Side-chain swaps in a nanobody designed against a Burkholderia RNA-binding protein

The binder, a nanobody, covered a surface formed by two helices and adjoining loops of an RNA-binding protein from an unclassified Burkholderia. All structures and binding effects described here were inferred by computation, not observed experimentally. Numbering runs sequentially along each chain and follows no antibody scheme.

Target sequence: MSDQTMPGVPGMVSIGRNTAMRLMIGNLPPDTSDEDLREFVNKYMPVEFASITHIDVEGEHPSVLLEVCGAEHVLLAEMQRRFHHLYWKGCELTAHVMLFSE

Starting nanobody sequence: EVQLVESGGGVVQPGGSLRLSCVASRIDVSRYGMAWYRQTPGNQRDWLATIAPDDGTSYADSVKGRFTVSRDNAKNTVYLQMNSLRPEDTALYYCRDGMYGYWGQGTLVTVSS

Computed backbone of the complex, before any changes:
Amino acid sequence: MSDQTMPGVPGMVSIGRNTAMRLMIGNLPPDTSDEDLREFVNKYMPVEFASITHIDVEGEHPSVLLEVCGAEHVLLAEMQRRFHHLYWKGCELTAHVMLFSE
Amino acid sequence: EVQLVESGGGVVQPGGSLRLSCVASRIDVSRYGMAWYRQTPGNQRDWLATIAPDDGTSYADSVKGRFTVSRDNAKNTVYLQMNSLRPEDTALYYCRDGMYGYWGQGTLVTVSS
């Protein structure tokens, strides 16, 4: 149940959900380093990463989940638009904005 | 020595305009994305605008239609034209480069009546 503070219920703090937005970049070259990734992303969209989470590192097509400091939806959407289907180091990348509920 | 130097800040009334400059040294602003951010005390830096190497621009919703990012490659300078300024635009403004991730020292914009 999504609540704001409601009239008539004093002292009750509604528990809101925090929706975190992250960018998933997939189909990366094997052994992509964090530094290579930062250089690549920042060449187009200068951002500071809050976190880089590696997904499927054992697979042939690893992914990363990026959390960007101070991000708004429009920033992440522009990053998705720029990186989705972009060829990098011989791989055609995927990029998707992901919504996570806390 | 690599530096980003912001300038052009000042005190303006609501509805006024300012143009900020970010002069870069030892970083080619034509080959890398450049971005503007702002910060109020006690808060993280908020992204405002980016200009990409292909001259594509993007803006935060809070400034879209009022702010314009641009670049002068001959002067190795990035600009932020700020129109229709509001009191909530009061902040320290920074540029950030896409090659090294440096920040300038910032330039203060104060919007007050």

At the outset, the binder's Ala35, Tyr37 and Arg96 met the target loop around Pro46, while Gly33 formed a backbone hydrogen bond with target Lys43. In CDR2, Thr50 lay against target Met45, Pro53 against Tyr44 and Ser58 against Glu78, and Asp54 formed a salt bridge with Arg82. Framework Trp47 rested on target Leu75. Every swap below was made in the binder, starting from the best design so far.

(1) With alanine in place of Gly33 and serine in place of Ala52, predicted affinity was far lower. No reliable binding arrangement emerged. Gly33 had bonded to the target backbone, and Ala52 had only grazed target Tyr44 and Arg82. Added bulk at these sites may have disturbed the fit, but neither swap could be singled out.

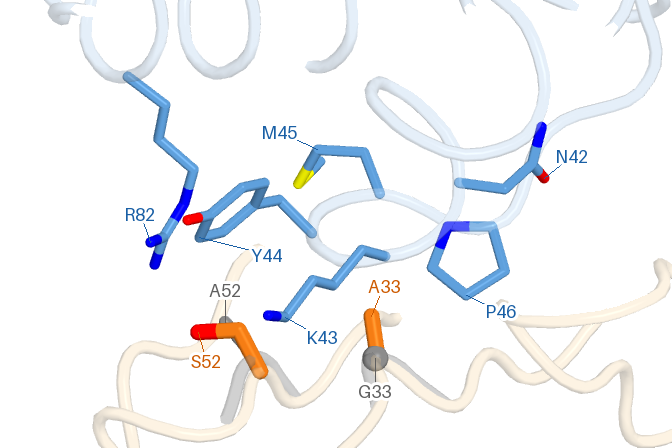
Alanine at 33 and serine at 52, overlaid on the earlier pose near target Lys43, Tyr44 and Arg82, with old side chains gray, new ones orange and target residues blue. The close-ups each come from a single predicted structure, whose polar contacts are dashed; the description keeps to bonds found in a majority of the models.

(2) Methionine in place of Arg96, in CDR3, was predicted to be advantageous. Arginine had lain against target Pro46 and Glu48 and hydrogen-bonded to the Val47 backbone. Methionine gave up that bond and packed against Pro46 and Val47, nonpolar partners that plausibly suited it. Binder Gln44 also gained a hydrogen bond to the target Gly70 backbone. This became the best design so far.

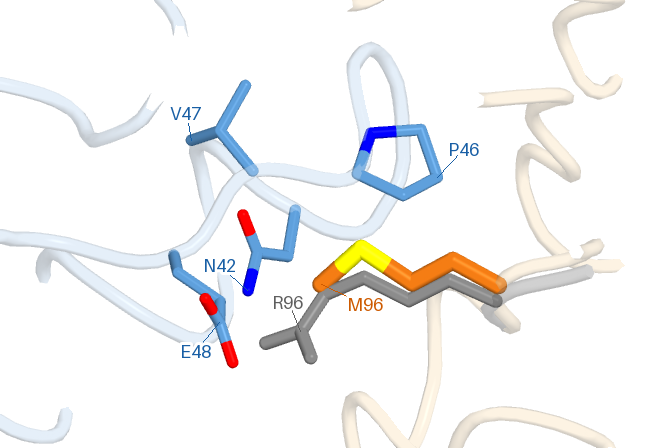
Methionine in place of Arg96, beside target Pro46, Val47 and Glu48.

(3) Histidine in place of Pro53, together with tryptophan in place of Gly56, left predicted affinity about the same. Tryptophan spread over target Glu78, Arg81 and Arg82, where glycine had only brushed Arg82. However, position 53 kept Tyr44 but lost Lys43, and binder Gln44 left target Gly70. Gains and losses may have cancelled, and the pair was not retained.

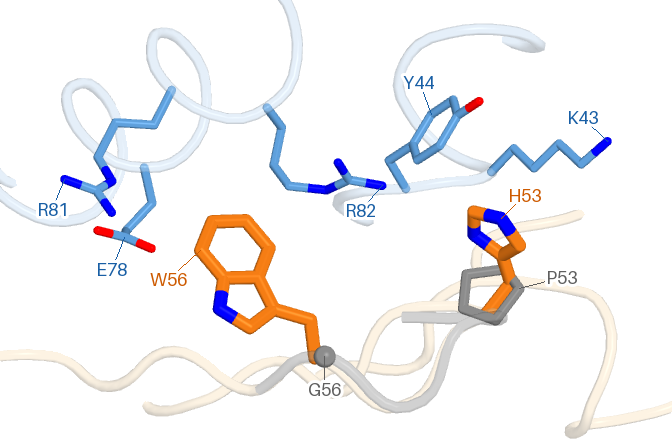
Histidine at 53 and tryptophan at 56, with target Lys43, Tyr44, Glu78, Arg81 and Arg82.

(4) A candidate with lysine in place of Gly56 was predicted to bind worse and was set aside. Like glycine, lysine made only glancing contact with target Arg82. It probably brought an unfavorable positive charge near Arg81 and Arg82 without useful packing in return.

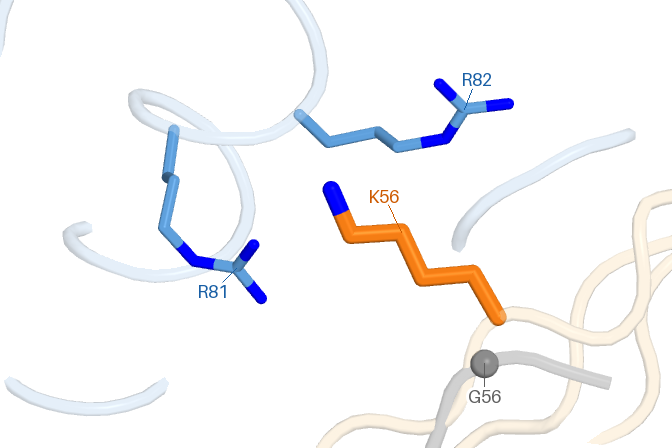
Lysine in place of Gly56, near target Arg81 and Arg82.

(5) Serine in place of Gly56 and phenylalanine in place of Ser58 were predicted to be tolerated, with no clear gain. Serine remained at the fringe of target Arg82, while phenylalanine kept the Glu78 contact and also reached Met45. That extra packing may have been offset as binder Gln44 lost its bond to Gly70 and Pro53 parted from Lys43. Neither swap was kept.

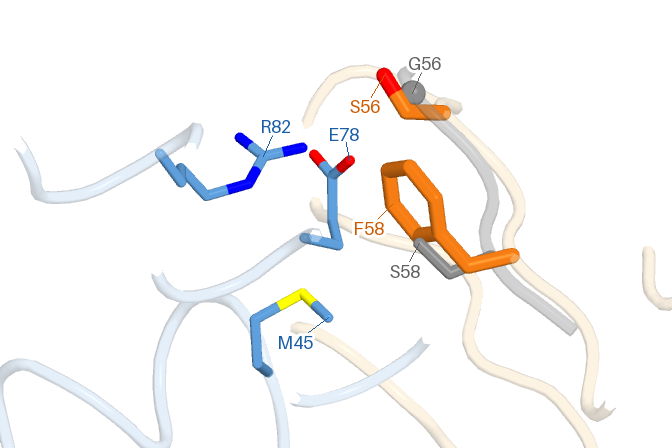
Phenylalanine at 58 and serine at 56, with target Met45, Glu78 and Arg82.

(6) Predicted affinity decreased with alanine in place of Gly33 and phenylalanine in place of Pro53. Alanine packed against target Tyr44 and Pro46, but the backbone bond to Lys43 disappeared. Phenylalanine touched Lys43 and Tyr44, as proline had. The binder shifted on the target, and its Trp47 gained contact with Met45. The lost bond may have mattered, although the swaps could not be separated, and both were dropped.

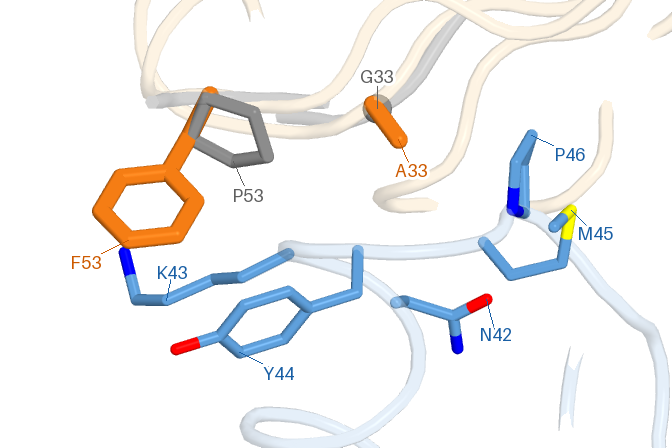
Alanine at 33 and phenylalanine at 53 near target Lys43, Tyr44 and Pro46, with the old binder overlaid on the new pose.

(7) Glutamate in place of Arg31, in CDR1, combined with tryptophan in place of Gly56, gave higher predicted affinity. Tryptophan settled against target Arg82, as aromatic rings often do with arginine. Glutamate, like its predecessor, only skirted target Lys43, although the charge reversal may have eased repulsion. Binder Trp47 lost contact with Val74. Both swaps joined Met96 in the best design so far.

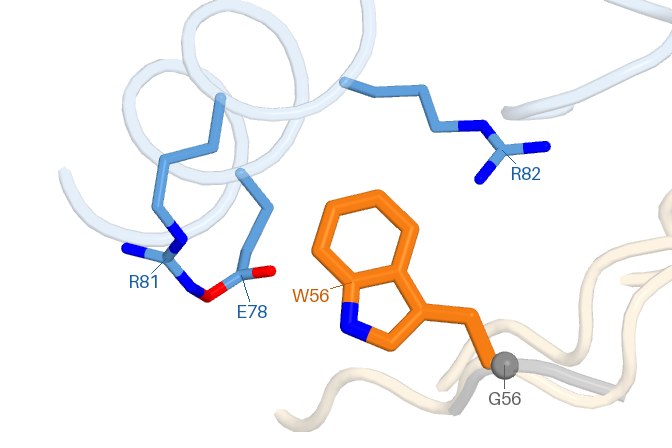
Tryptophan in place of Gly56, beside target Glu78, Arg81 and Arg82.

(8) Arginine in place of Gly98, in CDR3, was predicted to be severely damaging. The candidate had no dependable pose and was discarded. Glycine had sat at the edge of target Asn42, Lys43 and Pro46, where a long side chain may not have fitted.

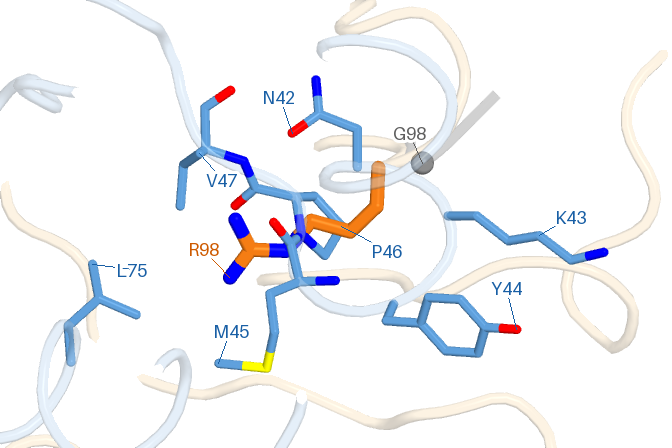
Arginine in place of Gly98, overlaid on the earlier pose near target Asn42, Lys43 and Pro46.

(9) With isoleucine in place of Pro53, the binder was predicted to bind far worse. Isoleucine kept target Tyr44 and added Lys43, and binder Trp47 regained Val74, so the contacts did not explain the decline. Proline was retained.

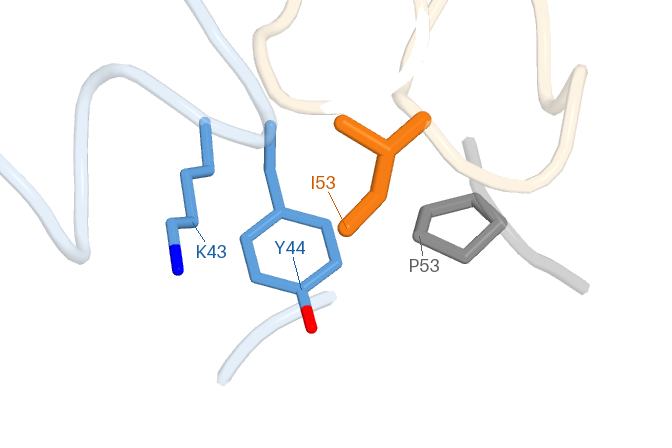
Isoleucine in place of Pro53, with target Lys43 and Tyr44.

(10) Tryptophan in place of Gly98 sharply decreased predicted affinity and was not kept. Glycine's light contacts with target Asn42, Lys43 and Pro46 gave way to an uncertain complex. Since an uncharged ring fared like arginine, limited space or a need for glycine's backbone flexibility seemed likelier than a charge effect.

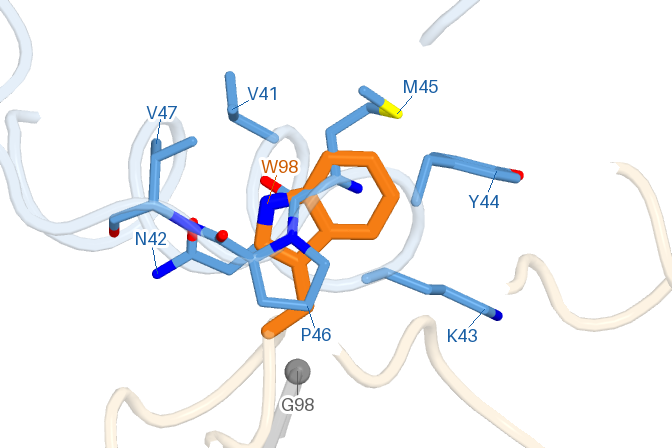
Tryptophan in place of Gly98, overlaid on the earlier pose near target Asn42, Lys43 and Pro46.

(11) For methionine in place of Ala35, predicted affinity was much lower. Alanine's methyl group had rested directly on target Pro46, whereas the methionine candidate could not be placed with confidence. The longer side chain probably overfilled a snug site, and alanine stayed.

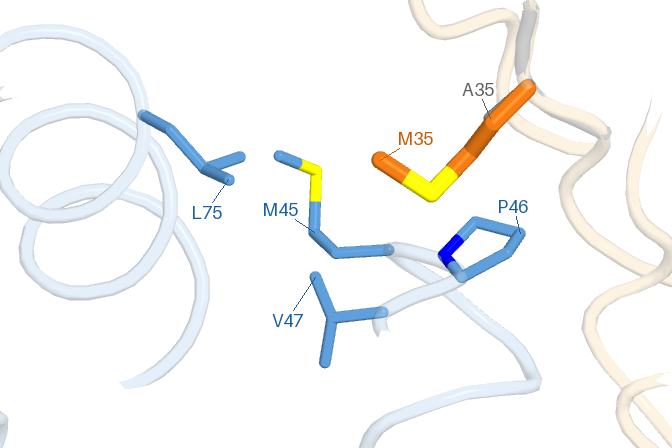
Methionine in place of Ala35, overlaid on the earlier pose near target Met45, Pro46, Val47 and Leu75.

(12) A candidate carrying phenylalanine in place of Asp54 and serine in place of Asp97 was predicted to bind much worse. The salt bridge to target Arg82 vanished, and phenylalanine found no stable partner. Position 97 remained marginal to target Pro46. The lost charge pair was the likeliest cause, though a structural role for Asp97 could not be excluded. Both aspartates were kept.

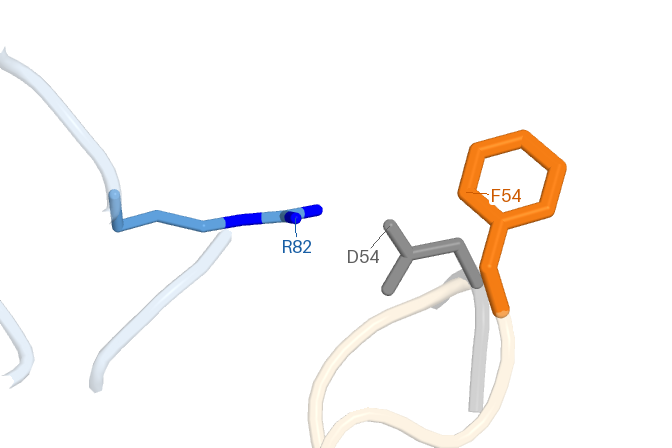
Phenylalanine in place of Asp54, near target Arg82.

(13) Histidine in place of Met96 and glutamate in place of Gly98 were together predicted to be highly damaging, and were discarded. No credible pose remained to replace methionine's packing on target Pro46 and Val47. The result fitted the apparent need for glycine at 98, but histidine's share was unknown.

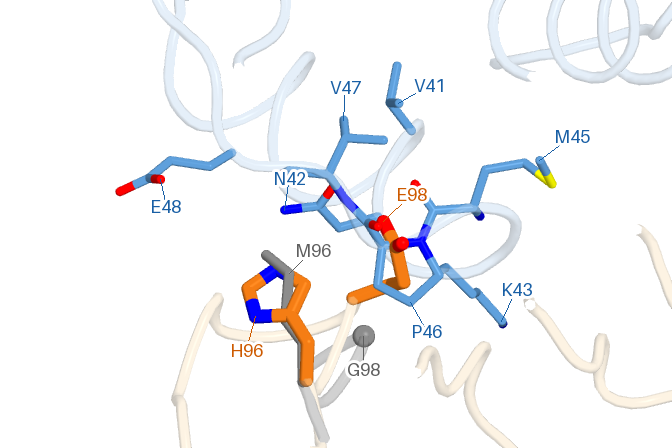
Glutamate at 98 and histidine at 96, overlaid on the earlier pose near target Asn42, Lys43, Pro46 and Val47.

(14) Predicted affinity increased with histidine in place of Pro53. Proline had touched target Tyr44; histidine packed against both Tyr44 and Lys43 and formed a backbone-to-backbone hydrogen bond with Lys43. Binder Glu31 also gained a hydrogen bond with Lys43, and Tyr32 packed against and bonded to target Glu39. This candidate differed from candidate 3 only by Glu31, suggesting that the glutamate helped this arrangement form. It became the best design so far.

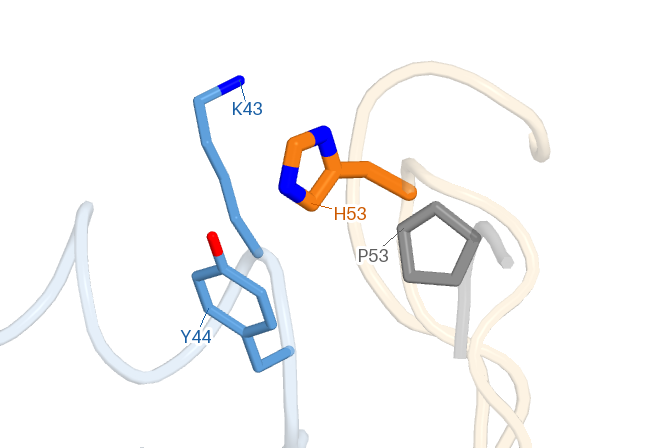
Histidine in place of Pro53, with target Lys43 and Tyr44.

(15) Leucine in place of His53 made predicted affinity far lower. Packing against target Lys43 and Tyr44 persisted, but the Lys43 bonds from positions 31 and 53 were lost, as was Tyr32's hold on Glu39. As with isoleucine, nonpolar packing alone appeared insufficient here, and histidine was retained.

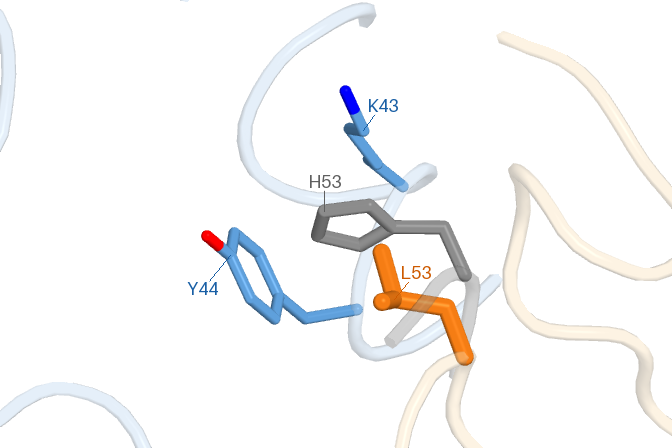
Leucine in place of His53, with target Lys43 and Tyr44.

(16) With alanine in place of Gly33 and arginine in place of Met96, the binder was predicted to bind better. Glycine had made backbone bonds to target Asn42 and Lys43; alanine kept the Asn42 bond and packed against Tyr44, Met45 and Pro46. Arginine retained Pro46 but not Val47. Hydrogen bonds were lost from binder Tyr32 to Glu39, Tyr37 to Pro46 and Trp103 to Glu48. Alanine's packing may have outweighed these losses, but neither swap was isolated, and candidates 1 and 6 suggested that any benefit depended on neighboring residues. Both swaps were kept.

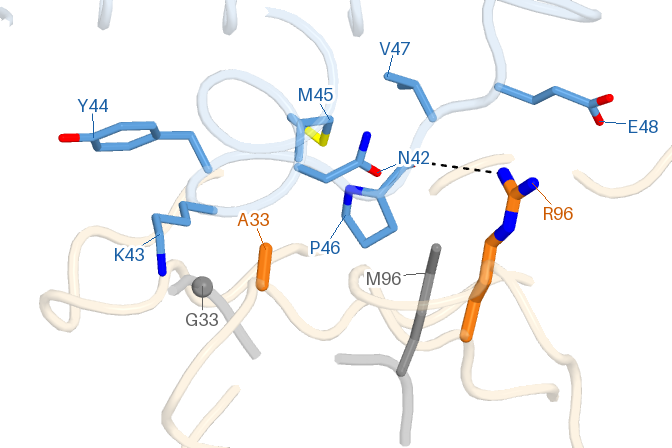
Alanine at 33 and arginine at 96, along the target segment from Asn42 to Glu48.

Candidate 16 was the best design overall, with a confidently modelled interface and far higher predicted affinity than the start. It carried Glu31, Ala33, His53 and Trp56, with position 96 restored to arginine.

Final nanobody sequence: EVQLVESGGGVVQPGGSLRLSCVASRIDVSEYAMAWYRQTPGNQRDWLATIAHDDWTSYADSVKGRFTVSRDNAKNTVYLQMNSLRPEDTALYYCRDGMYGYWGQGTLVTVSS

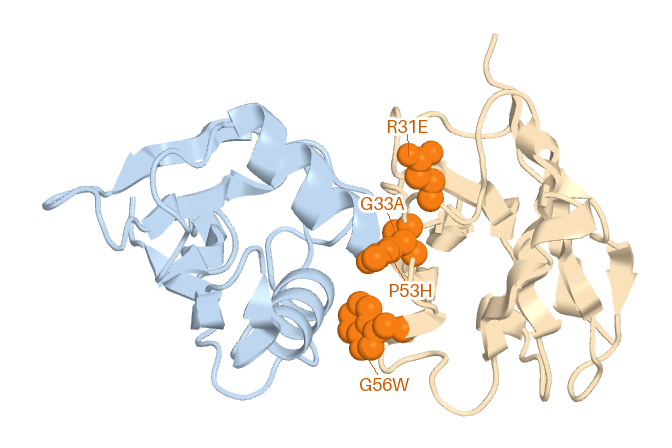
The whole final complex, with the target pale blue, the binder pale orange and side chains that differ from the start as orange spheres.

The predictions favored a close fit along target Asn42 to Pro46, with small binder residues: alanine at 35, glycine at 98, and glycine or, alongside Glu31 and His53, alanine at 33. Histidine at 53, supported by glutamate at 31, best suited target Lys43 and Tyr44. Position 96 could meet Pro46 with methionine or arginine, depending on context. On the other helix, the favored design paired Asp54 with target Arg82, laid Trp56 over Glu78 and Arg82, and kept Trp47 against Met45, Val74 and Leu75. The predictions argued against bulk at 35 or 98, branched aliphatic residues at 53, positive charge at 56 and, less certainly, loss of the acid at 54.